Student: The target is the transcriptional regulator BolA from Holospora.

Target sequence: MNFTTDSSVTNVVWVHQQLIQAFPGALVTVTDTRKDDQHLSVHIITALFKDVSLIQRHRQVYSALQGETGYRVHALSLCTQTPEEAS

Starting minibinder: SEAERQLRKSLALYREVLGLAKKYREKARREGKRVYREVLEFLELLAGIIRRLIERGAPFDDALENFNNIMKTIIEQLKRAAQ

Folding the sequences together gives this model.
């Protein structure tokens, strides 16, 4: 599985791949909001966020992207929820 | 300009977040110290993203908007914690 430097995939696909690996069992939706493959919206739902603060959830997401925000990906809009929060 | 207006809004929110986090640090001792450090580290991460976009001459308005929305959420959480 290729985590870095694989420019043969879109950033939408790449971000999705990183997040499903970092959050096993999560429901991950990635949307290209400006149709430029650089301004993405991420909705991630996982029980792994139970008892995890909003700040720590967001930090975990940015960590999974290996520092590519501000480089490969320009902006991420994040919605991080547990299944209970999403219902 | 629009960018200048958004930057002023971001600075105001940043100051409010820091003020509330410092206040919570004083009230909640160990928990407040941890939250303050987490808030600072996360805000620096987000500001770093914006700085990198500016240095590269890339658009940064969506990143600023995301930054502002996150700060508003943190403000609400800190206000609830502080009563």
């Amino acid at each position: 599985m290729n985590f870095t430097t694989d420019s043969s995939v879109t950033n939408v696909v790449w971000v999705h791949q990183q997040l499903i690996q970092a959050f096993p069992g999560a429901l991950v939706t990635v949307t290209d909001t400006r149709k430029d493959d650089q301004h993405l919206s991420v909705h991630i739902i996982t029980a792994l966020f139970k008892d995890v603060s909003l700040i720590q959830r967001h930090r975990q997401v940015y960590s999974a992207l290996q520092g590519e925000t501000g480089y490969r990906v320009h902006a991420l809009s994040l919605c991080t929820q547990t299944p209970e929060e999403a219902s | 300009s629009e960018a200048e207006r958004q930057l002023r809004k971001s600075l105001a929110l940043y100051r409010e977040v820091l003020g509330l986090a410092k206040k919570y640090r004083e009230k909640a001792r160990r928990e407040g110290k941890r939250v303050y450090r987490e808030v600072l580290e996360f805000l620096e991460l987000l500001a770093g993203i914006i700085r990198r976009l500016i240095e590269r001459g890339a658009p940064f308005d969506d990143a600023l908007e995301n930054f502002n929305n996150i700060m508003k959420t943190i403000i609400e959480q800190l206000k609830r914690a502080a009563q």

Tutor: Nothing here is measured in a lab: the structures and each edit's effect are computed predictions.

Student: Is the Q77E variant an improvement or a regression in binding over the starting sequence?

Tutor: A large predicted improvement. On binder helix 3, Q77 only grazes target L54, whereas E77 hydrogen-bonds to its backbone and rests against target I55. A carboxylate is a good acceptor for a backbone NH, which may help, though contacts also rearrange elsewhere: binder R52, for example, gains a bond to the backbone of target G67. This variant becomes the parent sequence.

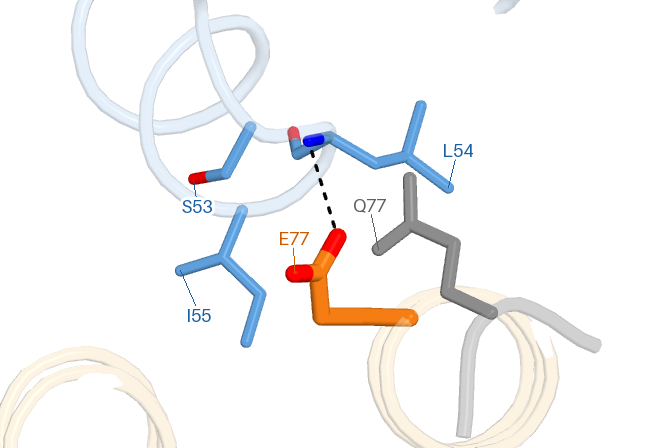
Q77E beside target S53, L54 and I55, with the old side chain gray, the new one orange and target residues blue. In every panel, a dashed line is a polar contact in that particular model; only those that persist from model to model count as bonds in the text.

Student: What is your verdict on I75T: a help, a hindrance, or neither?

Tutor: A help to predicted binding. This helix 3 position becomes smaller and more polar, but neither residue makes lasting contact with the target, so the contacts don't explain the gain. I75T joins the parent sequence.

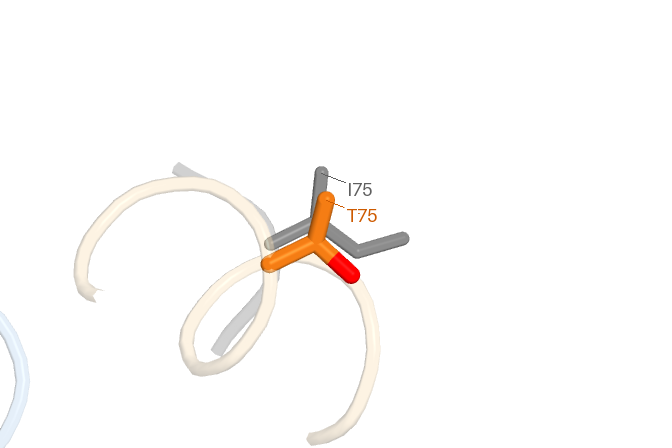
I75T, with no target residue near enough to draw.

Student: In which direction does T73S shift affinity?

Tutor: Downward; predicted affinity drops. T73, on binder helix 3, nestles against target L54, I55 and H58 and hydrogen-bonds to that histidine. Serine keeps the bond but loses the packing, suggesting that threonine's methyl group fills useful space. T73 stays.

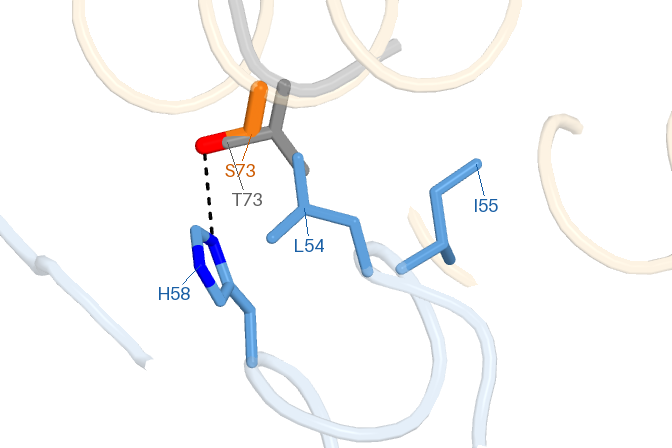
T73S with target L54, I55 and H58.

Student: Does I70D sacrifice binding strength?

Tutor: Yes, a great deal of it in the prediction. I70, on binder helix 3, lies against target Y62. Aspartate gives that up for a hydrogen bond to target H58, probably poor compensation for losing a nonpolar contact and partly burying a charge. The edit is dropped.

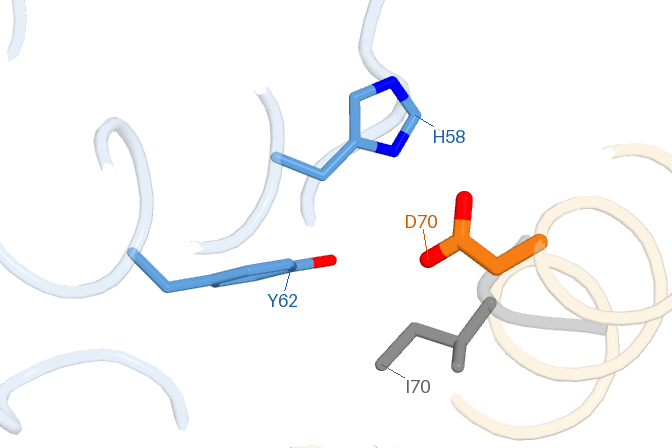
I70D with target H58 and Y62.

Student: Can the F42E variant out-bind the parent sequence?

Tutor: No, it is predicted to fall short. From binder helix 2, F42 spans target I55, H58, R59 and Y62. Glutamate touches only the first two, adding a hydrogen bond to H58, and binder I70 loses target Y62 as well. This patch seems to favor a broad ring, and F42 stays.

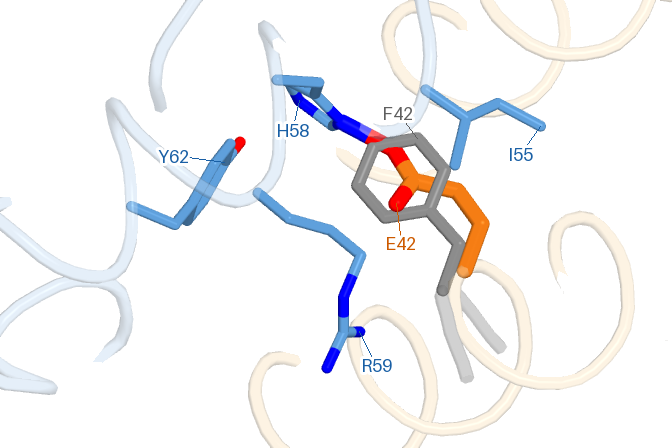
F42E with target I55, H58, R59 and Y62.

Student: True or false: D62N changes binding very little.

Tutor: False; modelled binding deteriorates sharply. D62, on binder helix 3, hydrogen-bonds to target H39 and H74. Asparagine keeps the H74 bond and touches target G70, but loses H39, and the binder shifts position. Since the two side chains are similar in size, the missing charge may be responsible. D62 stays.

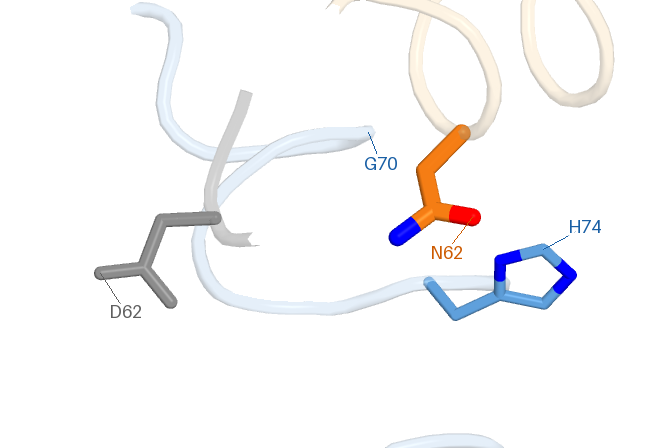
D62N with target G70 and H74.

Student: Is D62K an improvement or a regression over the parent sequence?

Tutor: A large regression in predicted binding. Lysine loses both target histidines and finds no stable partner. A long, positive side chain presumably cannot replace a short hydrogen-bond acceptor here. The parent sequence stands.

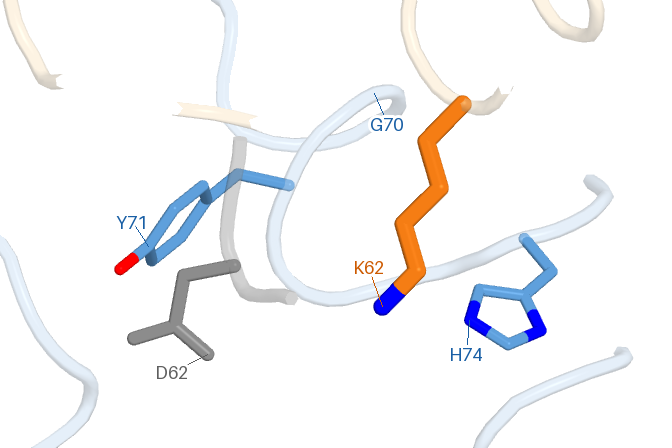
D62K with target G70, Y71 and H74.

Student: Does I70Y help binding, hinder it, or neither?

Tutor: It is predicted to hinder. Like isoleucine, the new tyrosine touches target Y62, but binder I49 loses its contact with that residue, and binder R52 lets go of target G67. The larger ring may disturb the neighboring fit, so I70 remains.

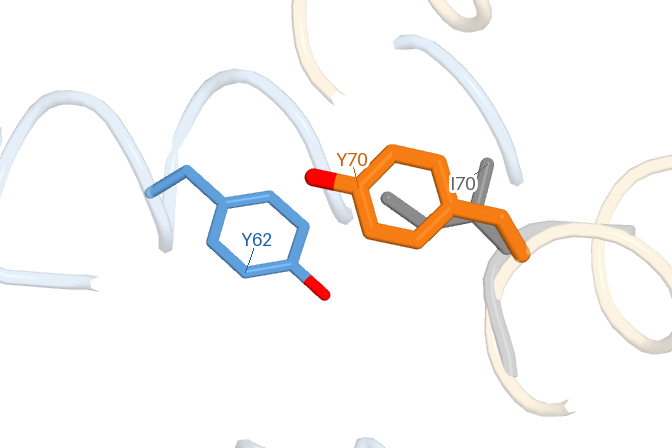
I70Y with target Y62.

Student: Predict which way D62T moves affinity.

Tutor: Downward; affinity is expected to drop steeply. Threonine touches target G70 and H74 but makes neither of aspartate's histidine bonds, and binder N66 loses its bond to the backbone of target L76. Together with asparagine and lysine, this points to a need for the carboxylate. D62 is kept.

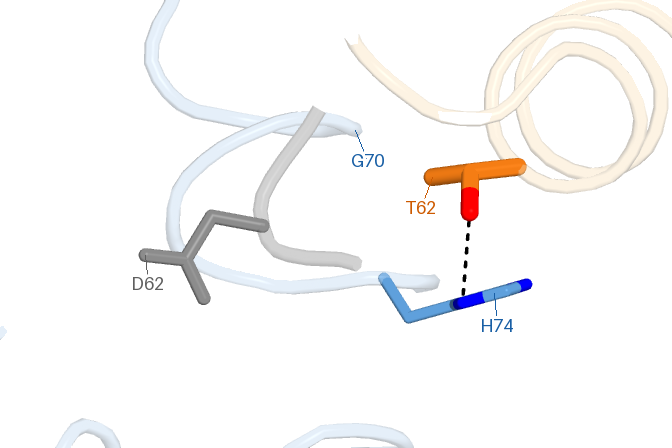
D62T with target G70 and H74.

Student: Does A58S cost binding strength?

Tutor: Yes, the computed loss is large. A58, in a binder loop, just brushes target H74, while serine has no persistent contact. Binder R52 also loses its bond to the backbone of target T69. A polar group may unsettle the loop, though so faint an original contact hardly explains the size of the loss. A58 stays.

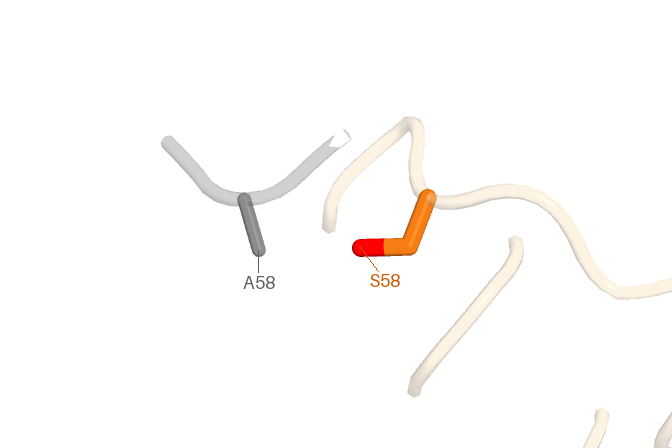
A58S, with no target residue near enough to draw.

Student: Can the A81E variant bind better than the parent sequence?

Tutor: Yes, it is predicted to. Near the end of binder helix 3, neither residue holds on to the target. Binder R80 no longer sits close to target R57, which may ease repulsion between positive charges, but that is an indirect inference. The gain comes even though binder E77 loses its bond to the backbone of target L54. A81E is carried forward with Q77E and I75T.

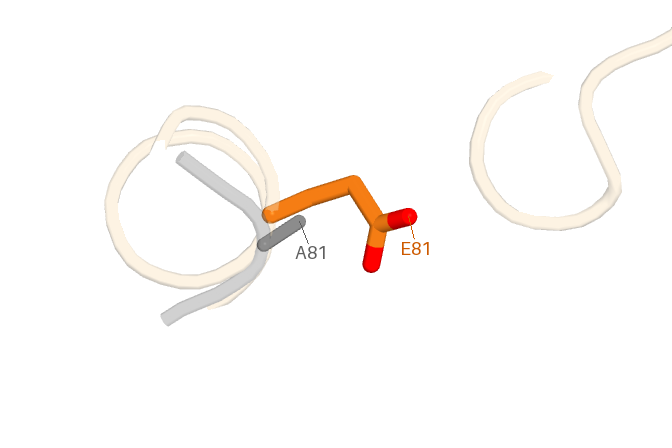
A81E, with no target residue near enough to draw.

Student: True or false: N66H leaves binding much as it is.

Tutor: False; predicted binding deteriorates. N66, on binder helix 3, hydrogen-bonds to the backbone of target H74 and L76. Histidine lies along target H74, A75 and L76 but loses the L76 bond. The compact amide seems better matched to this backbone, and N66 stays.

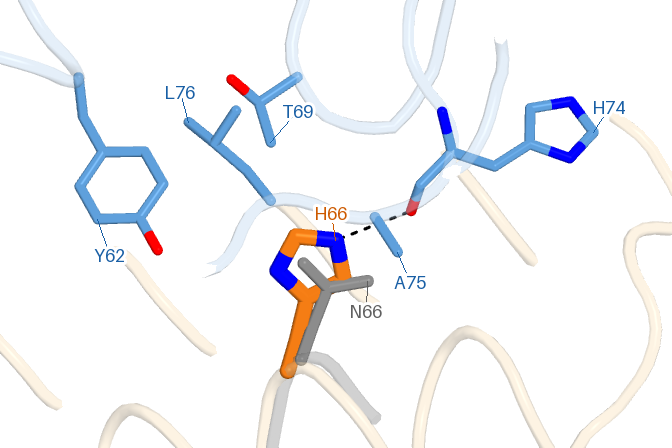
N66H with target Y62, T69, H74, A75 and L76.

Student: For binding, is F42Y an improvement or a regression?

Tutor: Neither; it is predicted to perform on par. Tyrosine keeps the ring against target I55, H58 and Y62, loses target R59 and adds a hydrogen bond to H58. Glutamate makes that bond too, so the ring looks like the important feature. The parent sequence keeps F42.

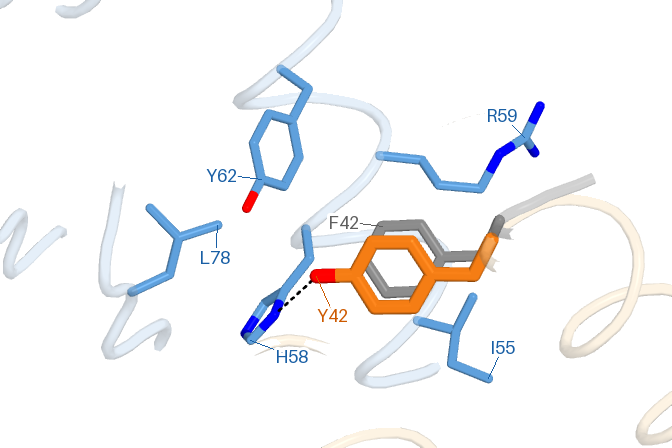
F42Y with target I55, H58, R59, Y62 and L78.

Student: Is E41Q a help, a hindrance, or neither?

Tutor: Neither, really, for modelled binding. E41, on binder helix 2, forms a salt bridge with target R59. Glutamine still touches and hydrogen-bonds to that arginine, so a neutral polar partner appears sufficient. The edit is not carried forward.

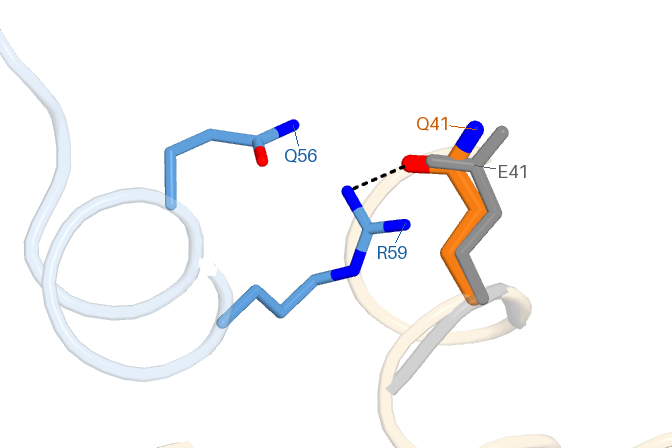
E41Q with target Q56 and R59.

Student: Which way does A58I shift affinity?

Tutor: Neither way; predicted affinity is about the same. Isoleucine makes fuller contact with target H74 than alanine does, but binder L53 loses its own contact there, and binder N66 loses its bond to target L76. These changes may cancel. Given the serine result, the loop seems to tolerate bulk better than polarity. A58 remains.

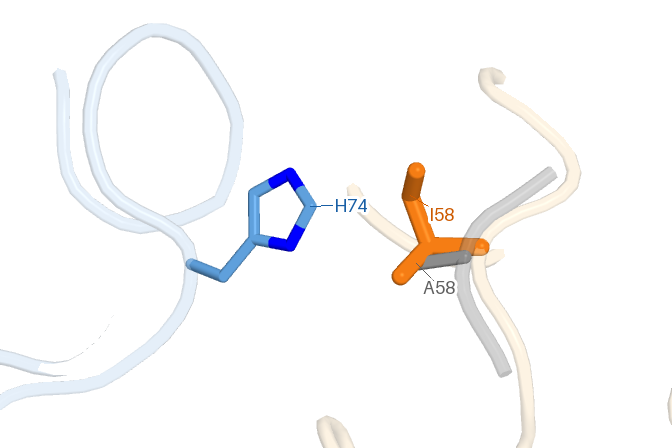
A58I with target H74.

Student: Does L45W sacrifice binding strength?

Tutor: Yes, predicted strength falls. On binder helix 2, leucine and tryptophan both lean on target Y62, but with tryptophan, binder E41 and R52 lose packing against target R59 and G67 respectively, and binder N66 loses its bond to target L76. The bulky ring may nudge the interface out of fit. L45 stays.

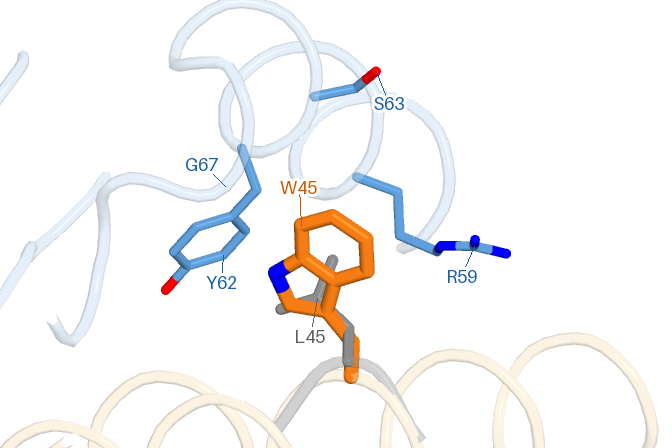
L45W with target R59, Y62, S63 and G67.

Student: Which design comes out best overall?

Tutor: Q77E/I75T/A81E, which is predicted to bind far better than the start, with a confidently modelled interface.

Final sequence: SEAERQLRKSLALYREVLGLAKKYREKARREGKRVYREVLEFLELLAGIIRRLIERGAPFDDALENFNNIMKTITEELKREAQ

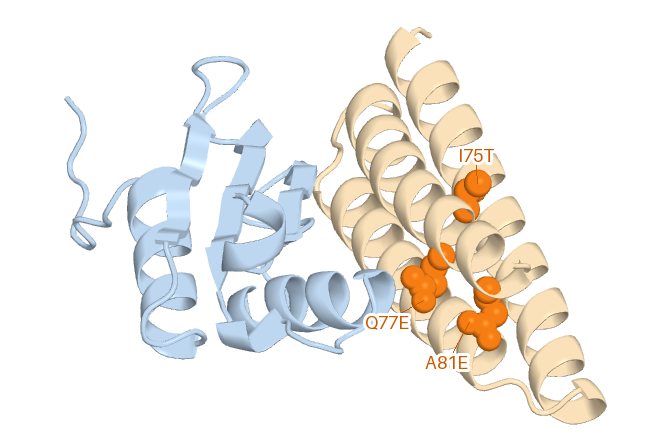
The final complex, with the target pale blue, the binder pale orange and the Q77E/I75T/A81E side chains as orange spheres.

Student: What does this target want from a binder?

Tutor: The predictions favor a well-fitted, largely nonpolar cover over target L54, I55, H58, R59 and Y62. On the binder, that means an aromatic ring at 42, leucine at 45, isoleucine at 70 and threonine at 73. Acids at 42 or 70, large rings at 45 or 70 and serine at 73 all fare worse, and a hydrogen bond to target H58 does not appear to make up for losing much of that packing.

They also favor specific polar partners. Binder D62 bridges target H39 and H74, and every replacement tried is heavily penalized. Binder N66 suits the target backbone better than histidine does, while binder position 41 can meet target R59 with either an acid or an amide. The binder's loop position 58 does best with a nonpolar residue.

Finally, they favor glutamate at binder 77, beside target I55, along with T75 and E81 on the binder. Those last two help without any lasting target contact, so positions outside the interface deserve attention too.